The starting design is a 73-residue helical minibinder against the bacterial iron-sulfur cluster assembly protein CyaY. How it sits is uncertain, since the prediction does not place it reliably on the target. All structures and binding effects described here are computed predictions, not laboratory measurements.

Target sequence: MREMVARDIMTKSESSEGEFNQAAGETLARIEQALEDAELDFETPADGIIEVEFDDGSKLIINRHGVAREIWVAARSGGFHFKPQSTGWVDTRSGEPLYDKLAALIAAQGGVMVRF

Starting binder sequence: MTELEKYRLEVKNKLIRAINYLKEEGDEDFYDFLKDMLKAFNMLKGSEAVQNLAIKATDIMIKVEIELHKQKD

Folding the sequences together gives this model.
């Protein structure tokens, strides 16, 4: 019963600026915690930006983009956009979940396993 | 021209130059990524603080994208 109400709220959670900012903020905070747990080097040079630096000097950037209402990731292999869905953040081109894609990108670029 | 408007114009010009550079280099993925960034950049609005943060974020993303492109070799 409570699960049905929570699901209804999640599916009715539409893209408003406030709702996007809250959801993206929670996601970025979760990513930061996972990076800390994995002992990866990262910085937050501005609100809404996470910049990871790997041993080879290469970077991976996660950025919340308020105009697009998306989370954007730039990695060595390419740039990716994730839109909010009832199931979480999904790649706008492939439909891949954000956390799965991000873990794969970090592993490929830095050789580190990160769990979200 | 205000300080904010100068900063926005400066970063917009950097973004356009980066897009042209990536086009000449044939890096279609980063070219498309930066073109999407320019579309969003042109729609940027809000308070001076909000705009400054978004402009700074764009400036950082340009630098990192160019670094990543050059490291592909």
């Amino acid at each position: 019963m409570r699960e049905m109400v929570a699901r209804d709220i999640m599916t009715k959670s539409e893209s408003s600026e406030g709702e996007f900012n809250q959801a993206a903020g929670e996601t970025l905070a979760r990513i930061e915690q996972a990076l800390e747990d994995a002992e990866l080097d990262f910085e937050t040079p501005a609100d809404g930006i996470i910049e990871v630096e790997f041993d080879d000097g290469s970077k991976l950037i996660i950025n919340r983009h308020g105009v697009a209402r998306e989370i954007w990731v730039a990695a060595r292999s390419g740039g990716f956009h994730f839109k909010p869905q009832s199931t979480g953040w999904v790649d706008t081109r492939s439909g891949e979940p954000l956390y799965d894609k991000l873990a794969a990108l970090i592993a490929a670029q830095g050789g580190v396993m990160v769990r979200f | 021209m205000t300080e904010l408007e100068k900063y926005r114009l400066e970063v917009k010009n950097k973004l356009i130059r980066a897009i042209n550079y990536l086009k000449e280099e044939g890096d279609e993925d980063f070219y498309d990524f930066l073109k999407d960034m320019l579309k969003a950049f042109n729609m940027l609005k809000g308070s001076e603080a909000v705009q400054n943060l978004a402009i700074k974020a764009t400036d950082i993303m340009i630098k990192v994208e160019i670094e990543l492109h050059k490291q592909k070799d």

Each trial makes one mutation in the parent sequence, meaning the best binder so far, and is judged against it.

Trial 1, K72→R, leaves predicted binding about the same. The arginine, in the loop at the binder's C-terminal end, hydrogen-bonds to the backbone of target R76, whereas the lysine has no dependable placement. The bond brings no clear advantage here, and the mutation is not kept.

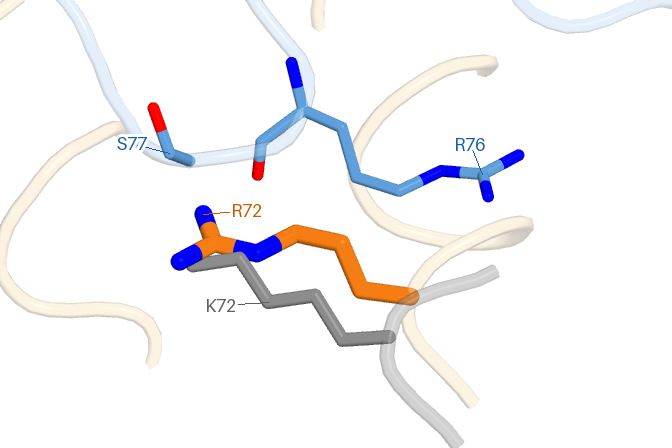
K72→R beside target R76 and S77, with the old side chain in gray, the new one in orange and target residues in blue. Throughout, dashed lines are the polar contacts of just the one model drawn; the text goes by what most predictions agree on, which may be fewer bonds.

Trial 2 makes F30→Q in helix 2 and comes out behind in the prediction. An aromatic ring gives way to a polar amide, which may remove useful hydrophobic surface, but neither version docks reliably enough to show this.

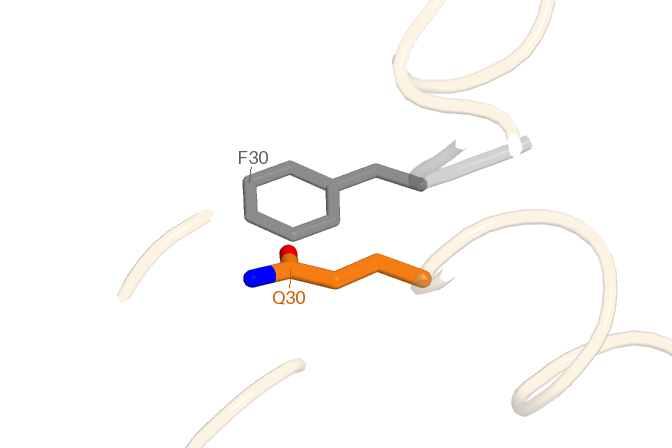
F30→Q, with the old binder laid onto the new pose and no target residue close enough to draw.

With E67→Y in helix 3, trial 3 is predicted to bind worse. The mutation trades a negative charge for a bulky ring. The binder's position is uncertain before and after, so no contact explains the loss.

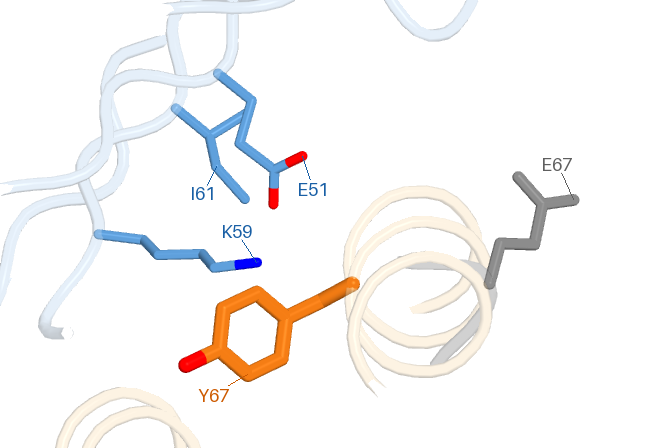
E67→Y near target E51, K59 and I61, with the old binder laid onto the new pose.

Trial 4, D29→Q in helix 2, comes out level in the prediction. Glutamine is longer than aspartate and uncharged, but the docking remains unresolved, and the parent sequence keeps D29.

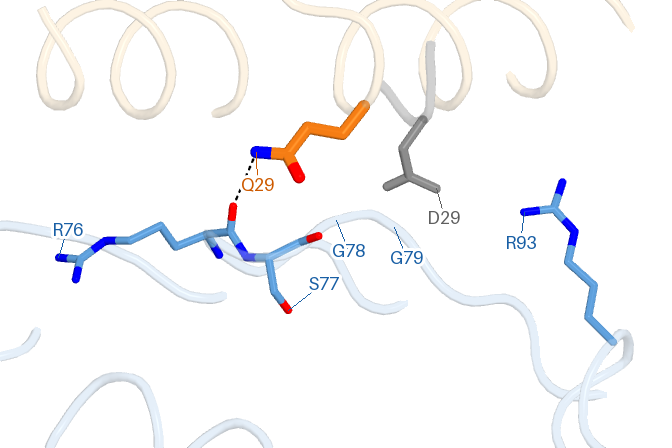
D29→Q with target R76, S77, G78, G79 and R93.

In trial 5, F33→D worsens predicted binding. Aspartate lacks phenylalanine's hydrophobic surface and is less suited to the middle of helix 2. Either could matter, though without a trustworthy pose for either version the cause stays open.

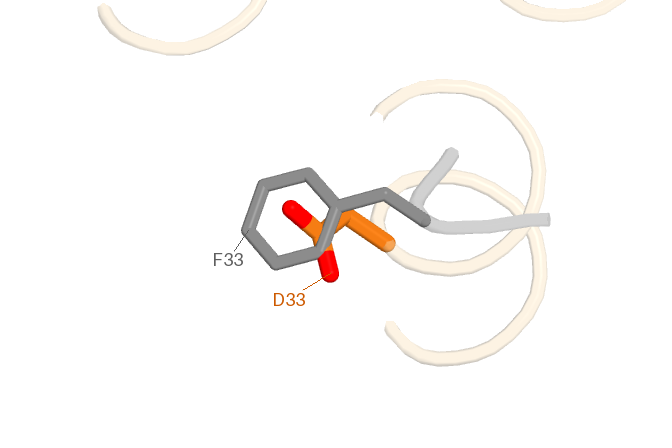
F33→D, with the old binder overlaid on the new pose and no target residue within drawing range.

Trial 6 puts L68→Y into helix 3, with little change in predicted binding. Neither leucine nor the larger aromatic side chain yields a settled pose, so there are no contacts to compare. Leucine stays.

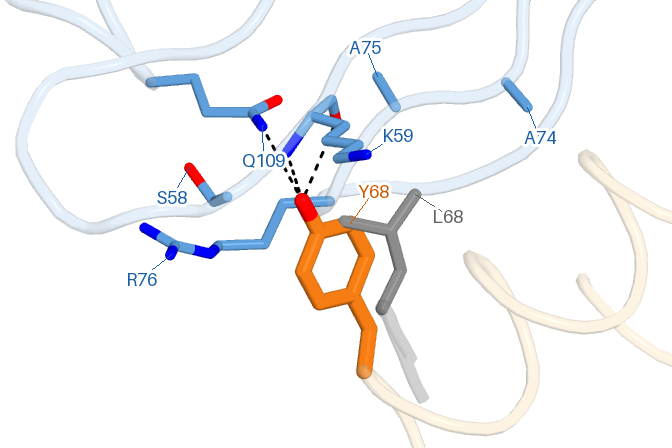
L68→Y among target S58, K59, A74, A75, R76 and Q109.

Q71→M, in trial 7, roughly ties with the parent sequence in the prediction. Near the end of helix 3, the methionine rests against target S58, while the glutamine cannot be placed with confidence. Touching this small polar residue appears to add little, and the mutation is dropped.

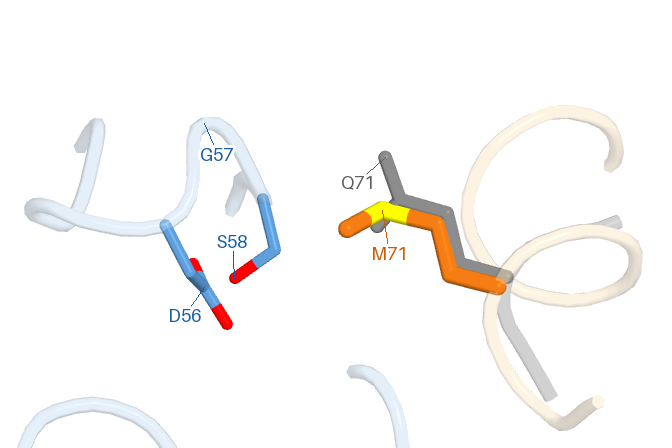
Q71→M beside target D56, G57 and S58.

Trial 8, N42→L, is predicted to bind worse. A polar position in helix 2 becomes hydrophobic, but both poses are too uncertain to supply a reason. The starting design is still the parent sequence.

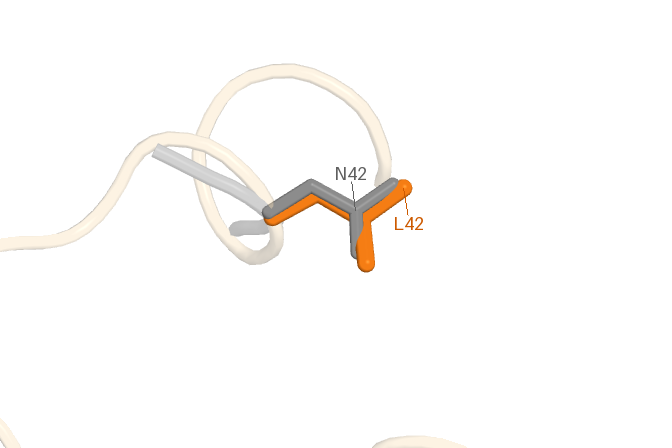
N42→L, with the old binder superimposed on the new pose and no target residue near enough to show.

Trial 9 makes A57→Q in helix 3 and comes out ahead in the prediction. With alanine the binder has no reliable placement. With glutamine it does: the new residue hydrogen-bonds to the backbone of target D47, in a loop, and lies against target I49 on the adjoining strand. Glutamine probably suits this spot because its amide can reach the backbone while its methylene groups cover a hydrophobic neighbor. Q57 joins the parent sequence.

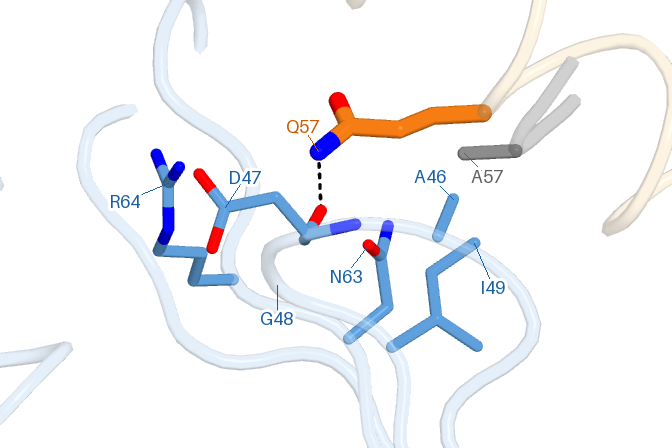
A57→Q with target A46, D47, G48, I49, N63 and R64.

In trial 10, A40→Y is predicted to bind far better. The alanine, in helix 2, reaches only target V67. Tyrosine keeps that contact and extends to target H65, A68 and W72, where strands meet a loop. The likely reason for the gain is that a broad ring covers this aromatic and aliphatic patch much more fully than a methyl group can. Y40 is carried forward with Q57.

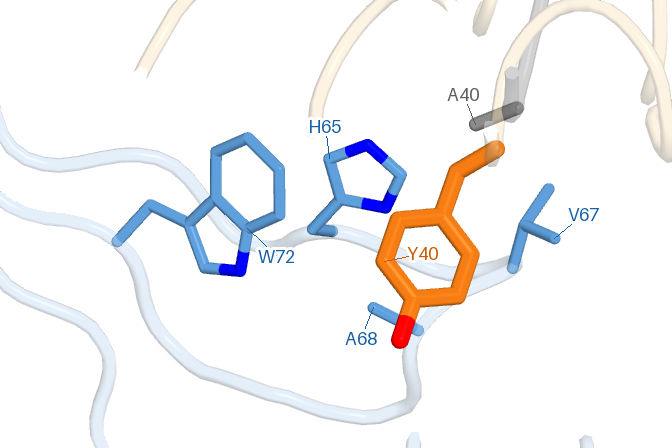
A40→Y with target H65, V67, A68 and W72.

Trial 11, L53→E in helix 3, falls far behind in the prediction. Leucine rests against target D47, and glutamate puts a negative charge next to that same acidic side chain. Elsewhere, binder K56 loses its contact with target A46, and binder E67 comes close to the like charge of target E51. Binder F33 gains contact with target A74, and binder E67 with target K59, but charge repulsion plausibly outweighs these additions. Leucine is retained.

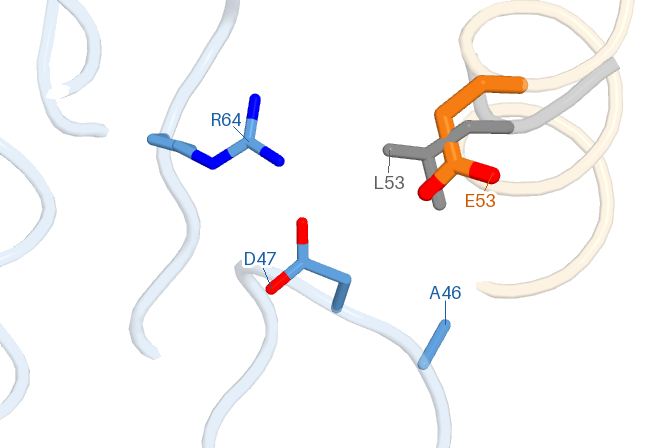
L53→E near target A46, D47 and R64.

With L68→V, trial 12 is predicted to bind much worse. In the parent sequence, leucine spans target K59, A74 and A75. The shorter valine holds on to K59 and A75 but loses A74, and binder D29 also loses its hydrogen bond to the backbone of target G79. Valine seems to lack the reach for this stretch of strand, and its branching near the backbone is less favorable in a helix. It is not kept.

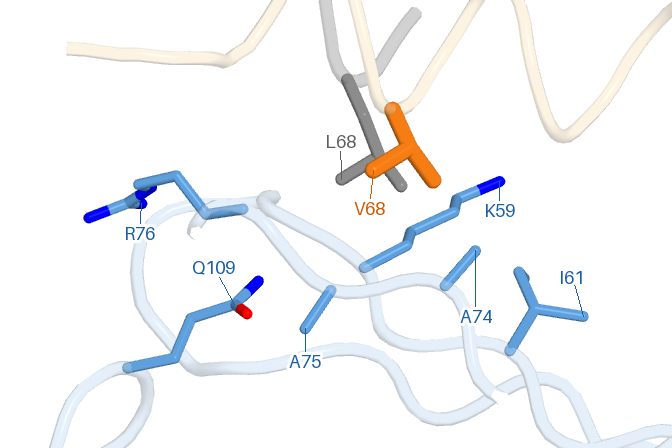
L68→V among target K59, I61, A74, A75, R76 and Q109.

Trial 13 applies K72→R to the parent sequence carrying Y40 and Q57, and comes out ahead in the prediction. Lysine only grazes target R76, whereas arginine lies against it and hydrogen-bonds to its backbone, although binder L44 loses contact with target V67. The charge is unchanged, so the guanidinium group's shape and hydrogen bonding are the likelier benefit. The same bond brings no gain in trial 1, which suggests that it pays off only once the rest of the binder is seated. R72 is carried forward.

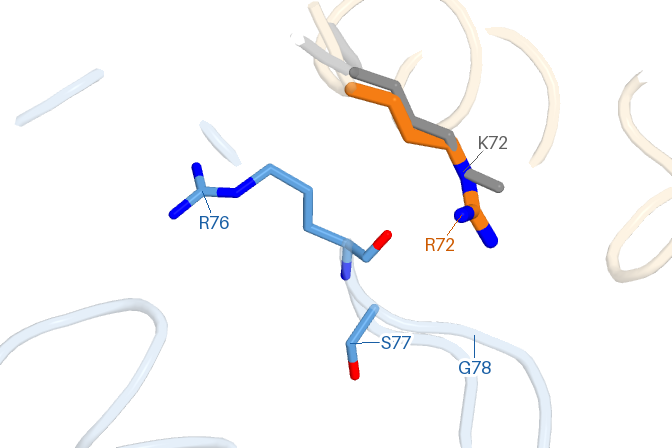
K72→R beside target R76, S77 and G78.

In trial 14, L68→K makes predicted binding far worse. Leucine now contacts target K59, A74, A75 and R76, and with lysine the binder can no longer be placed reliably. A positive charge is probably unwelcome on a patch of alanines flanked by basic residues. The parent sequence keeps L68.

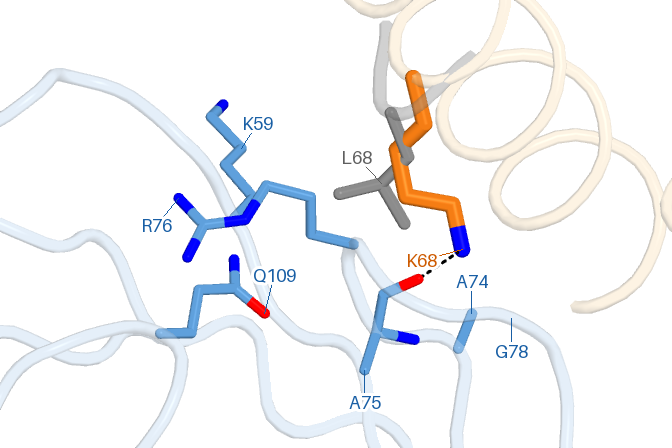
L68→K with target K59, A74, A75, R76, G78 and Q109.

Trial 15, L53→M, ends up far behind in the prediction and is set aside. Leucine's close contact with target D47 gives way to glancing contacts with target D47 and R64. Since neutral methionine also does badly, charge alone cannot account for this position's preferences. Leucine's compact, branched shape may fit where both methionine and glutamate do not.

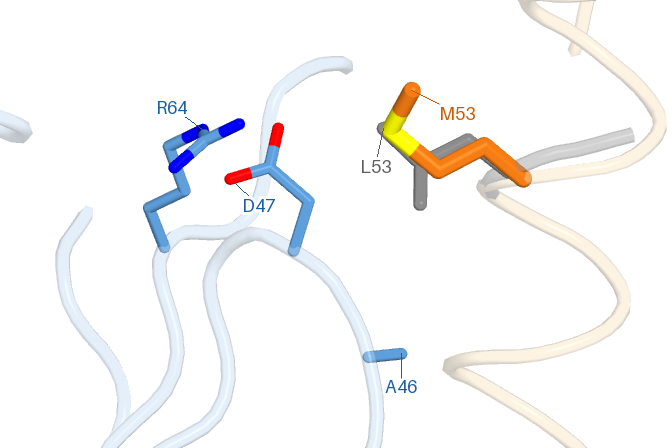
L53→M near target A46, D47 and R64.

Trial 16 makes E65→V in helix 3 and is predicted to bind far better. Both side chains only brush target A74, so their own contacts do not explain the gain. Elsewhere, binder K56 gains a hydrogen bond to the backbone of target P45, and binder V64 meets target K59. Removing a charge from the edge of the interface may let the helix settle more favorably. V65 is kept.

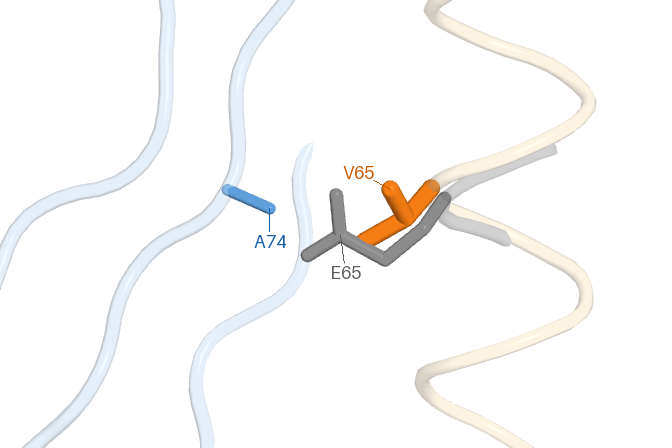
E65→V beside target A74.

The best design overall is A40→Y + A57→Q + E65→V + K72→R. It is predicted to bind far better than the starting design, and its interface is modelled with confidence.

Final binder sequence: MTELEKYRLEVKNKLIRAINYLKEEGDEDFYDFLKDMLKYFNMLKGSEAVQNLAIKQTDIMIKVVIELHKQRD

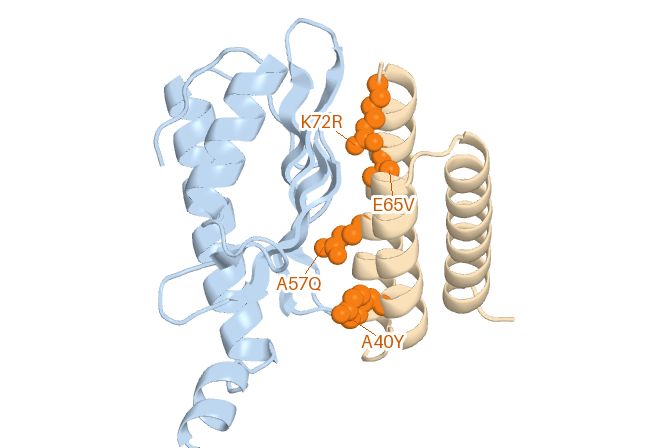
The whole final complex, with the target in pale blue, the binder in pale orange and the side chains that differ from the start as orange spheres.

The predictions favor a binder that lays helices 2 and 3 across CyaY's strands, with hydrophobic side chains in the middle and hydrogen bonds to the target's backbone around them. On helix 2, they favor a large aromatic at position 40, where tyrosine covers target H65, V67, A68 and W72. Binder F33 lies over target W72, A74, G79 and H81, and binder F30 against target G78. Polar replacements of either fare worse, though they are tried only in the uncertainly docked starting design.

On helix 3, the favored residues are leucine at 53 against target D47, glutamine at 57 for the backbone of target D47 and the nearby I49, valine over glutamate at 65, and leucine at 68 against target A74, A75 and R76. Binder I60, M61 and V64 cover the region around target I49 and I61, although no trial probes them. Around this center, binder E67 forms a salt bridge with target K59, while binder D29 and K56 bond to the backbone of target G79 and P45, respectively. Arginine at 72 bonds to the backbone of target R76 and S77, and appears to help only in a binder that is already seated.

The predictions argue against an acidic or long, flexible side chain at binder position 53, and against a shorter or positively charged one at 68. Tyrosine at 68 is neutral in the starting design, which says little about its fit in the final interface. E67→Y and N42→L are also disfavored in the starting design, without contacts that show why.